Substitutions in an antibody Fv modelled against a STAS domain-containing protein

The target was a STAS domain-containing protein from Nitrobacteraceae, with the sequence MVTTSSALNQTPDRLPQLLDIVQAKDLCDSLIFLIAQGPVRLDASDVERMSTPSAQVMLAAGRAADAAGIDFKIVDASEVFRNGLQDLGLRAEFTKWMV

The starting Fv, numbered sequentially along each chain (H: heavy, L: light; unprefixed residues are the target's), was VH: QVQLQQSGDDLVKPGASVKLSCKASGYTFTRYLMDWIKQRPGQGLEWIGRIIPNNGETYYNEIFKGKATLTVDISSSTAYIQLSSLSSEDSAVYFCARTNILLRTLDYWGQGTSVTVSS VL: DIQMTQSPASLSASVGETVTITCRTSGDVYGRVAWYQQKQGKSPQLLVYNANRLADGVPSRFSGSGSVTQYTLKISSLQPEDFGNYYCQHLTSTSTTFGGGTKVEIK

Co-folded model of the target and the binder:
Amino acid sequence: MVTTSSALNQTPDRLPQLLDIVQAKDLCDSLIFLIAQGPVRLDASDVERMSTPSAQVMLAAGRAADAAGIDFKIVDASEVFRNGLQDLGLRAEFTKWMV
Amino acid sequence: QVQLQQSGDDLVKPGASVKLSCKASGYTFTRYLMDWIKQRPGQGLEWIGRIIPNNGETYYNEIFKGKATLTVDISSSTAYIQLSSLSSEDSAVYFCARTNILLRTLDYWGQGTSVTVSS
Amino acid sequence: DIQMTQSPASLSASVGETVTITCRTSGDVYGRVAWYQQKQGKSPQLLVYNANRLADGVPSRFSGSGSVTQYTLKISSLQPEDFGNYYCQHLTSTSTTFGGGTKVEIK
């Protein structure tokens, strides 16, 4: 069993409060950049709104990170973030990325 | 502690070049972008450009193309700006600032380096 | 590119007054406006991001608001340490744009 420790020393990158429909493209561009730089740690504690397009962007980013062998985690998720995933039927899909 | 420590102030002659440094500490250097900003005495903030440390890709304000060259040394966690063909209009304070792309901010700034171009 | 027009260019106010600074953008920036304070001889410091979110450690007398193309920074109950320059900013993946600045002076 090989454990990588590189992600353990990273300060999580804070997600913005509003993950709404108009900001989904900017979120996608930002996540593409972050995945290209290595392990991704997202702090979701400030999230106050999550639209379907932004949730789909997050899902696609997690899947792209998995396909590239890049560690991808969402930490300290707000109640809004968790409930938003539940309301969209995506909670099970996100379980492996959420801590 | 995130810190951006910039090189000391310079007095240079017209027509010369200068290379300023910005050493990053307290975070993983390749996880963030780096912006450079110019401020002439008594004037506002003027964006020069941005560099992506991981691959060296750069974006420039059009008015600084040919004037400024941004580079990085990943092994020393240091960003650089080279200013060429200096003239009095280049006399300014130059800041480096860490770019938080998710929040669209410049969240940490260096202390600034004053460049003075004299005859 | 988005242009940012900041007003007023300067203002004079007494300690305890409330002041408002406006930043207008040439197109919709979807709330992606930040505000910075710069005291004389110092580096700028982030005050507000995403139009209305205070950065860590920023006093609650600062507040931001706005949408689409008009954004404001409000300083309630101005303190002596609040005098200085204020800048709005918009940042994209490929560029950064600053407003022209507002100098806040003691009356």
């Amino acid at each position: 069993m090989v454990t990588t420790s590189s992600a353990l020393n990273q300060t999580p990158d804070r997600l913005p409060q509003l993950l709404d429909i108009v900001q989904a493209k900017d979120l996608c561009d930002s996540l593409i950049f972050l995945i290209a730089q290595g392990p991704v740690r997202l702090d979701a504690s400030d999230v106050e709104r999550m639209s379907t397009p932004s949730a789909q962007v997050m899902l696609a980013a997690g899947r792209a990170a998995d396909a590239a062998g890049i560690d991808f985690k969402i930490v300290d998720a707000s109640e809004v973030f968790r409930n938003g995933l539940q309301d969209l039927g995506l909670r099970a899909e996100f379980t492996k990325w959420m801590v | 502690q995130v810190q951006l420590q910039q090189s000391g102030d310079d007095l240079v002659k017209p027509g010369a070049s200068v290379k300023l440094s910005c050493k990053a500490s307290g975070y993983t250097f390749t996880r963030y972008l780096m912006d450079w900003i110019k401020q002439r005495p008594g004037q506002g903030l003027e964006w020069i450009g941005r560099i992506i440390p991981n691959n060296g890709e750069t974006y420039y304000n059009e008015i600084f193309k040919g004037k400024a060259t941004l580079t990085v040394d990943i092994s020393s966690s240091t960003a650089y700006i080279q200013l060429s063909s200096l003239s009095s209009e280049d006399s300014a304070v130059y800041f480096c600032a860490r770019t938080n792309i998710l929040l669209r901010t410049l969240d940490y700034w260096g202390q600034g380096t004053s460049v003075t171009v004299s005859s | 590119d988005i242009q940012m027009t900041q007003s007023p260019a300067s203002l004079s106010a007494s300690v305890g007054e409330t002041v408002t600074i406006t930043c207008r953008t040439s197109g919709d920036v979807y709330g992606r406006v930040a505000w910075y304070q710069q005291k004389q001889g110092k580096s700028p410091q982030l005050l507000v991001y995403n139009a209305n979110r205070l950065a860590d450690g920023v006093p609650s007398r600062f507040s931001g608001s706005g949408s689409v193309t008009q954004y404001t920074l409000k300083i309630s109950s101005l303190q002596p340490e609040d005098f200085g320059n204020y800048y709005c900013q918009h940042l994209t993946s490929t560029s950064t744009t600053f407003g022209g600045g507002t100098k806040v002076e003691i009356k």

All structures, and all gains, losses and ties in affinity, were computed rather than measured.

The first mutant, L:S93L, replaced a CDR-L3 serine that had no stable contact with the target. It was predicted to be tolerated, and the starting Fv remained the baseline. L:Leu93 packed against Asp29, but H:Arg31 lost contact with Gln10 and H:Ile101 lost its backbone hydrogen bond to Ser30, possibly offsetting any benefit.

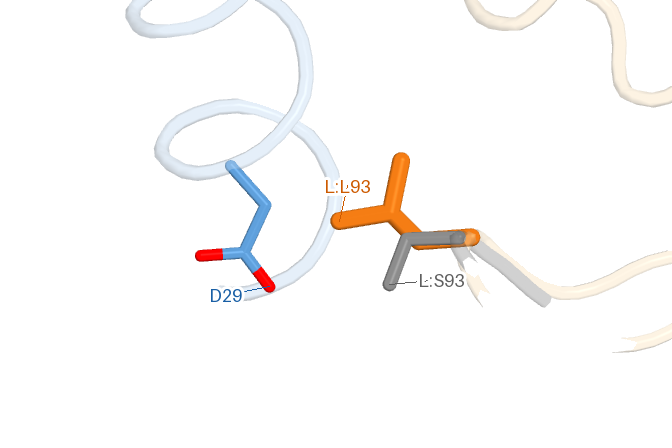
L:S93L beside Asp29, with the old side chain in gray, the new one in orange and target residues in blue. Throughout, dashed lines are the polar contacts of just the one model drawn; the text counts only contacts that most of the models share.

H:N54S shortened a CDR-H2 asparagine that hydrogen-bonded to the Ala36 backbone and lay against Gln37. Predicted affinity was higher, and this mutant became the baseline. H:Ser54 hydrogen-bonded to Gln37, although H:Tyr32 lost its bond to Asp13. A small hydroxyl side chain may fit this end of the target helix more easily than an amide.

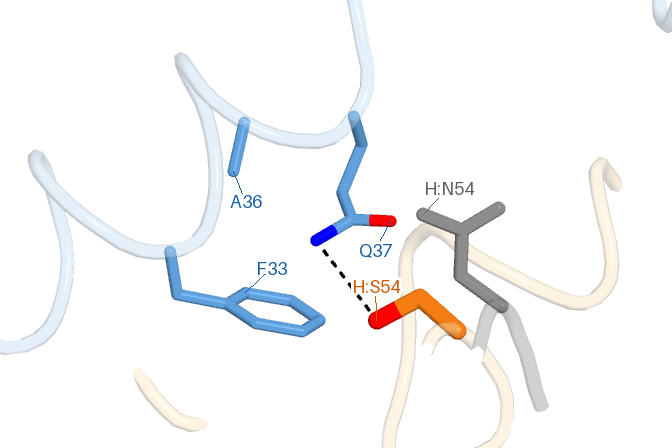
H:N54S with Phe33, Ala36 and Gln37.

H:R31K + L:D56N altered two charged residues. H:Arg31 in CDR-H1 had formed a hydrogen bond to Gln10 and a salt bridge to Asp13, and L:Asp56 in CDR-L2 a salt bridge to Arg14. The pair was predicted to be severely damaging and was discarded. The complex could not be modelled reliably. Lysine lacks arginine's branched hydrogen-bonding group and asparagine lacks aspartate's charge, so either could have been responsible.

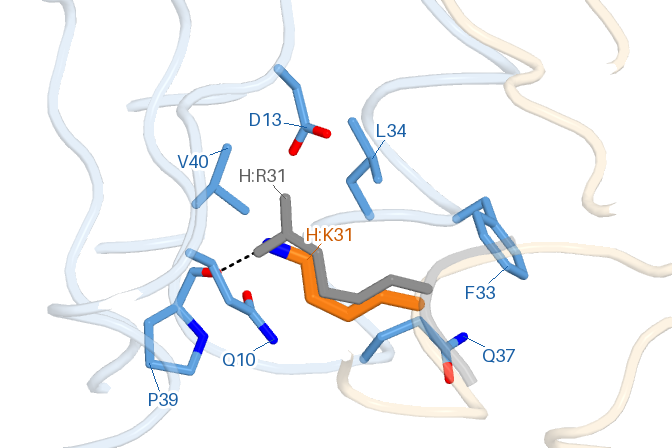
H:R31K near Gln10, Asp13, Gln37 and Pro39.

L:Y30S + L:G31Y moved a tyrosine one place along CDR-L1, where L:Tyr30 had rested on Val22 and L:Gly31 had made no lasting contact. The combination was expected to enhance affinity and was carried forward. L:Ser30 still touched Val22, while L:Tyr31 reached Leu18, and L:Arg32 exchanged its Asp26 salt bridge for packing on Gln23. Covering an additional hydrophobic residue was a plausible source of the gain.

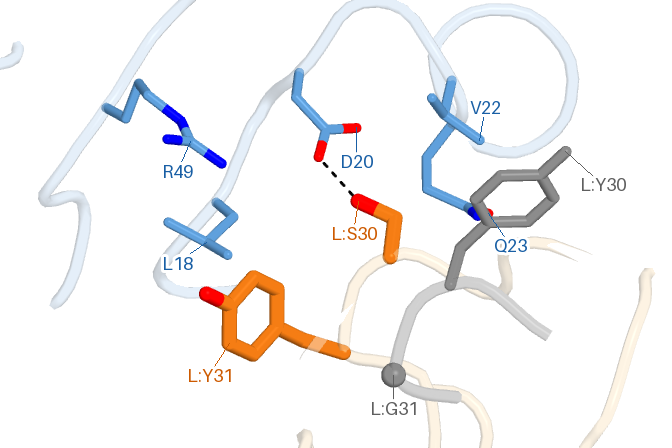
L:Y30S + L:G31Y near Leu18, Val22 and Gln23.

H:L33Q introduced a polar group where a CDR-H1 leucine packed against Phe33. Predicted affinity was essentially unchanged, and the baseline was kept. Glutamine also lay against the ring, suggesting that this contact did not require leucine.

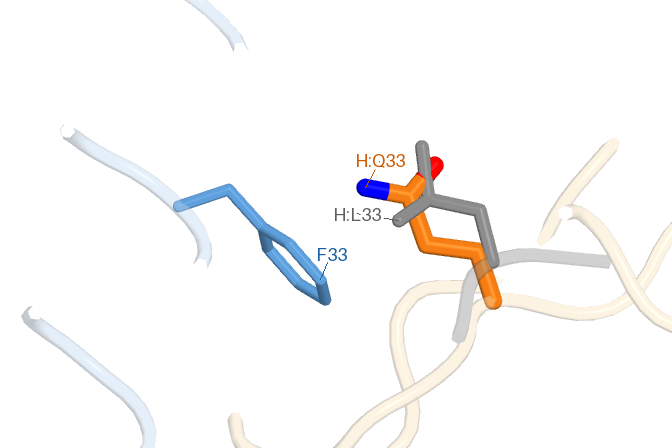
H:L33Q beside Phe33.

In H:R31M + H:L102F, the arginine had engaged Gln10, Asp13 and the Pro39 backbone, and the CDR-H3 leucine had packed against Asp13, Leu15 and Pro16. Predicted affinity was far lower, so neither substitution was retained. No dependable binding pose emerged. Methionine could not supply the salt bridge, and phenylalanine may have been too bulky, but the two effects could not be separated.

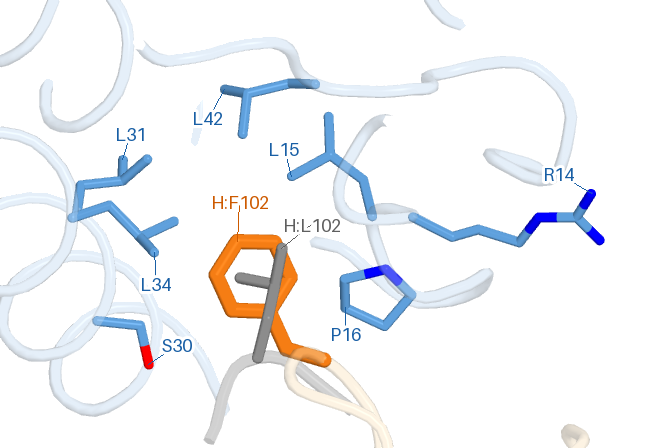
H:L102F among Leu15, Pro16, Leu31, Leu34 and Leu42.

H:I101L + H:R104K made conservative substitutions in CDR-H3. H:Ile101 had packed on Ser30 and Phe33, with a backbone hydrogen bond to Ser30, and H:Arg104 had held Asp26 through packing, hydrogen bonding and a salt bridge. The pair was predicted to be neutral and was not adopted. H:Leu101 kept only the backbone bond, and H:Lys104 only packed against Asp26. The contacts did not explain why these losses cost so little.

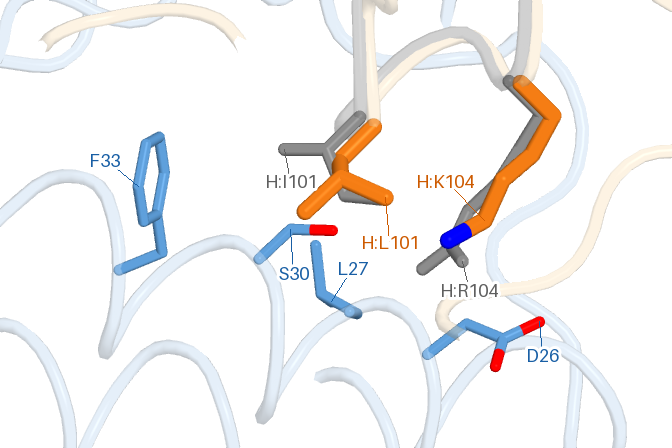
H:I101L + H:R104K near Asp26, Ser30 and Phe33.

H:T30D + H:L102F combined the phenylalanine, again replacing the leucine against Asp13, Leu15 and Pro16, with an acid at a CDR-H1 threonine that only grazed Phe33 and Gln37. This was predicted to destabilize the complex greatly, and the baseline stood. The pose was again uncertain. A similar result with different partners cast suspicion on the bulk of H:Phe102, although it was never tested alone.

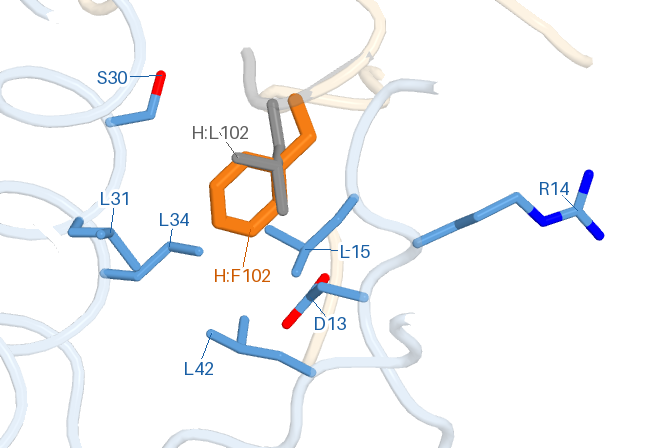
H:L102F among Asp13, Leu15, Leu31 and Leu34.

H:L33P + H:R104K replaced the leucine on Phe33 and the arginine paired with Asp26. The mutant was predicted to be advantageous and became the baseline. H:Pro33 preserved the packing on Phe33, and H:Lys104 hydrogen-bonded to Ser30. Elsewhere, H:Arg31 reached Gln37, H:Leu102 packed on Leu34, and H:Tyr32 regained its bond to Asp13. Proline may have favorably restrained CDR-H1, but neither substitution was isolated.

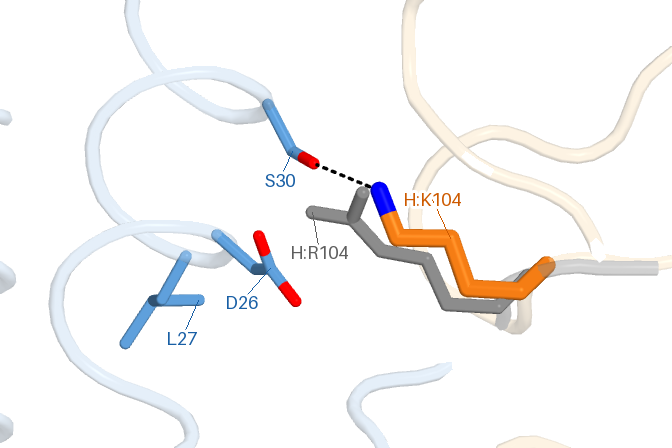
H:R104K with Asp26, Leu27 and Ser30.

H:L103I + L:D56N approached the target loop around Arg14 from both chains. H:Leu103 in CDR-H3 had packed on Arg14 and Pro16, while L:Asp56 paired with the charge of Arg14. The substitutions were expected to reduce affinity sharply and were rejected. H:Ile103 touched only Arg14, and L:Asn56 had no stable contact. Isoleucine branches nearer the backbone, which may have kept it from Pro16, and loss of the salt bridge could also have contributed.

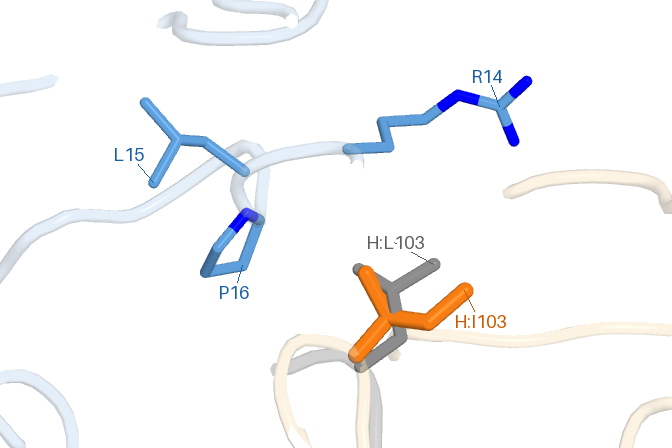
H:L103I beside Arg14, Leu15 and Pro16.

H:L103M + L:D56H exchanged the same leucine on Arg14 and Pro16 and the same salt-bridging aspartate. Predicted affinity was lower, leaving the baseline in place. Methionine likewise missed Pro16, and histidine did not engage the target. The shared losses suggested that leucine's shape, the negative charge or both mattered.

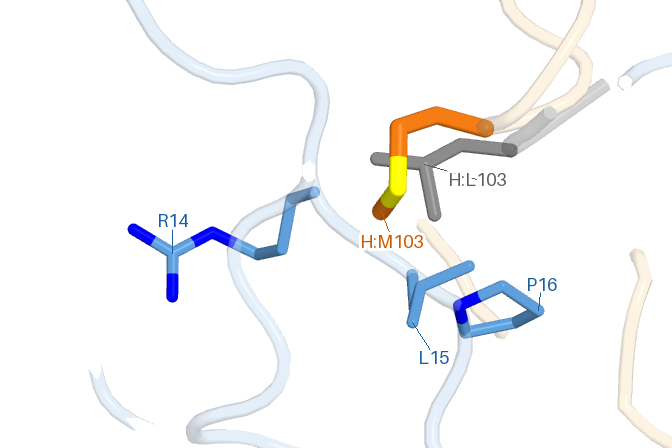
H:L103M beside Arg14, Leu15 and Pro16.

L:S30Y restored the original tyrosine at a serine whose backbone now hydrogen-bonded to Gln23. It was predicted to stabilize the complex and was carried forward. L:Tyr30 packed on Val22, probably covering it better than serine could. This implied that the earlier CDR-L1 gain had come from L:Tyr31, despite the removal of L:Tyr30.

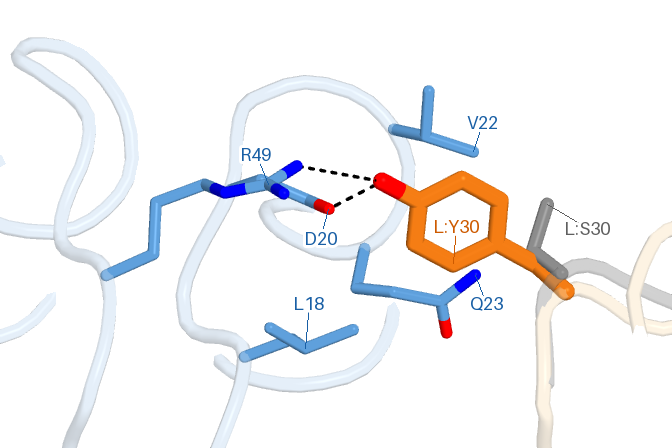
L:S30Y near Leu18, Val22 and Gln23.

L:R32Q + L:S93L replaced a CDR-L1 arginine that hydrogen-bonded to Gln23 and formed a salt bridge with Asp26, together with the unengaged CDR-L3 serine. The pair was predicted to be tolerated, without displacing the baseline. L:Gln32 hydrogen-bonded to Asp26, and L:Leu93 packed on Asp29 and Phe33. A neutral donor may have largely stood in for the charge.

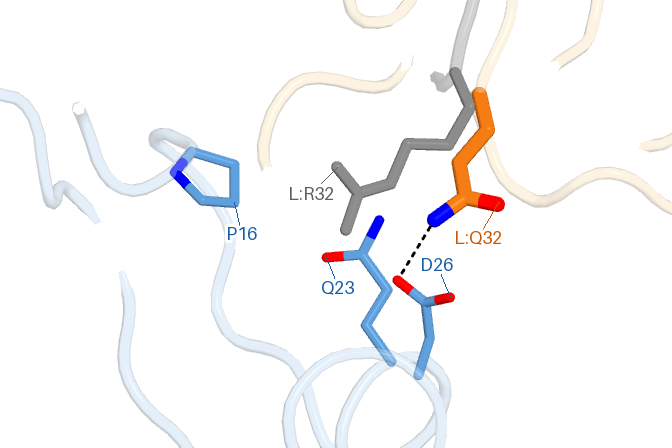
L:R32Q with Pro16, Gln23 and Asp26.

L:S93L was then tested alone in the current baseline, where the serine still lacked a stable contact. Predicted affinity again stayed about level, and the serine was kept. The leucine touched Asp29, a charged surface that probably offered little reward for hydrophobic packing.

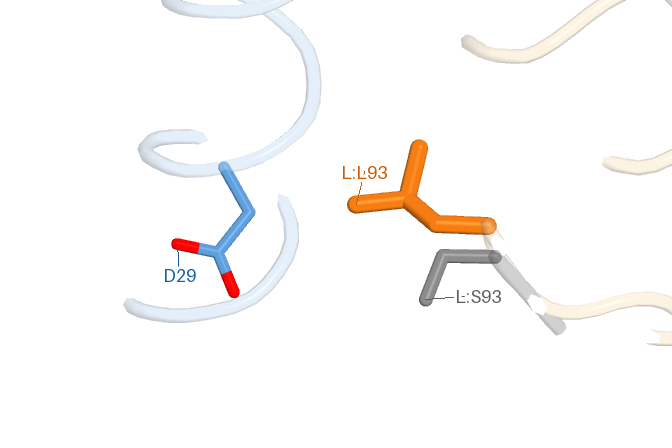
L:S93L beside Asp29.

L:L91Y enlarged another CDR-L3 residue with no persistent target contact. No appreciable effect on affinity was predicted, and it was not adopted. The tyrosine also stayed clear of the target, while H:Ile101 gained packing on Ser30 and H:Leu102 lost it on Leu15, shifts that may have balanced.

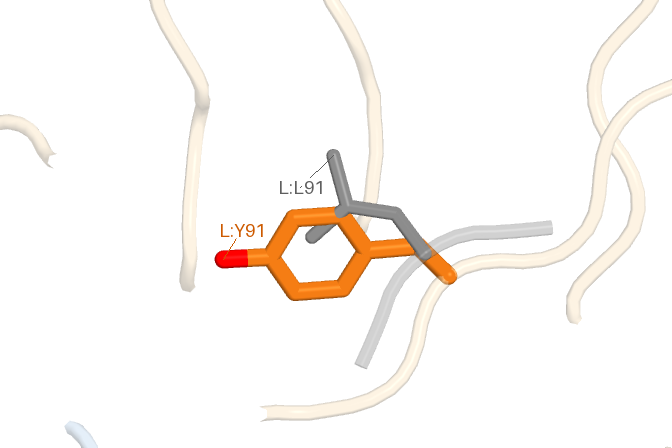
L:L91Y, with no target residue close enough to be drawn.

H:R31G + L:R32Y replaced an arginine on each chain. H:Arg31 had contacted Asp13, Gln37 and the Pro39 backbone, and L:Arg32 had bonded to Gln23 and Asp26. The mutant was predicted to be damaging and was set aside. H:Gly31 only brushed Phe33, Leu34 and Gln37, and L:Tyr32 packed on Gln23. Both salt bridges were lost. Because glutamine had been tolerated in place of L:Arg32, the heavy-chain loss seemed the likelier cause, though tyrosine could not be excluded.

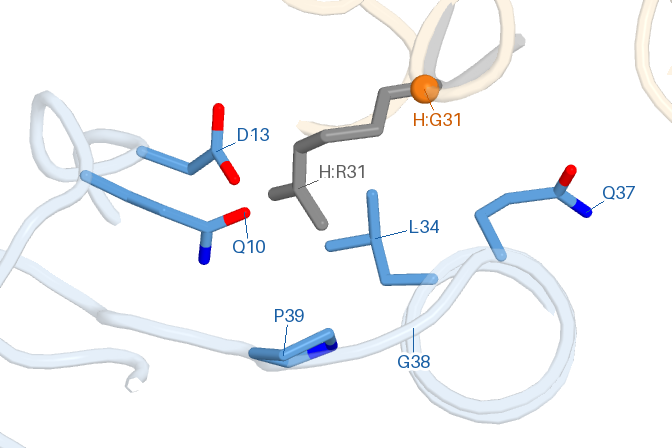
H:R31G near Asp13, Leu34, Gln37 and Pro39.

H:L103Y placed an aromatic side chain where leucine packed on Arg14 and Pro16. Predicted affinity was much lower, and the leucine was retained. H:Tyr103 kept those contacts, packed on Leu15 and hydrogen-bonded to its backbone. However, H:Lys104 went from a salt bridge with Asp26, which it formed in this baseline, to simple packing, and L:Tyr49 lost its hydrogen bond to Arg14. The larger ring probably disturbed neighboring interactions worth more than its own.

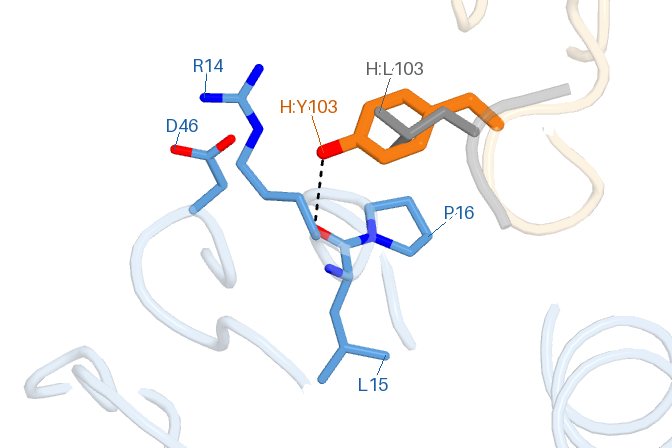
H:L103Y with Arg14, Leu15, Pro16 and Asp46.

The best design carried H:L33P + H:N54S + H:R104K + L:G31Y. Its interface was modelled with confidence, and its predicted affinity was far higher than that of the starting Fv. Its sequence was VH: QVQLQQSGDDLVKPGASVKLSCKASGYTFTRYPMDWIKQRPGQGLEWIGRIIPSNGETYYNEIFKGKATLTVDISSSTAYIQLSSLSSEDSAVYFCARTNILLKTLDYWGQGTSVTVSS VL: DIQMTQSPASLSASVGETVTITCRTSGDVYYRVAWYQQKQGKSPQLLVYNANRLADGVPSRFSGSGSVTQYTLKISSLQPEDFGNYYCQHLTSTSTTFGGGTKVEIK

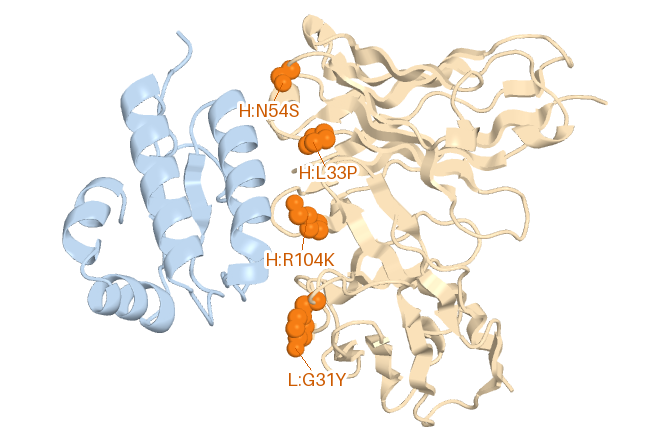
The final complex, with the target in pale blue, the Fv in pale orange and side chains differing from the start as orange spheres.

Overall, the predictions favored gripping the Asp13 to Leu18 loop with complementary charges and closely fitting aliphatic groups. H:Arg31 and L:Asp56 paired with Asp13 and Arg14, H:Leu102 packed against Asp13, Leu15 and Leu34, and H:Leu103 covered Arg14 and Pro16. Every mutant altering these positions had lower predicted affinity, although only H:L103Y was tested alone.

Along the adjoining helix, the models favored tyrosines at L:30 and L:31 over Val22 and Leu18, and a small hydrogen-bonding serine at H:54 beside Gln37. Proline at H:33, against Phe33, was favored together with lysine at H:104, near Asp26 and Ser30. L:Arg32 also paired with Asp26, though glutamine appeared acceptable there. H:Ile52 on Phe33, and L:Tyr49, L:Asn52 and L:Arg53 around Arg14, Gln17, Asp46 and Glu48, added contacts whose importance was untested. The predictions argued against aromatic bulk at H:103 and probably H:102, and against disturbing the salt bridges to Asp13 and Arg14, while the larger side chains tried in CDR-L3 offered no expected benefit.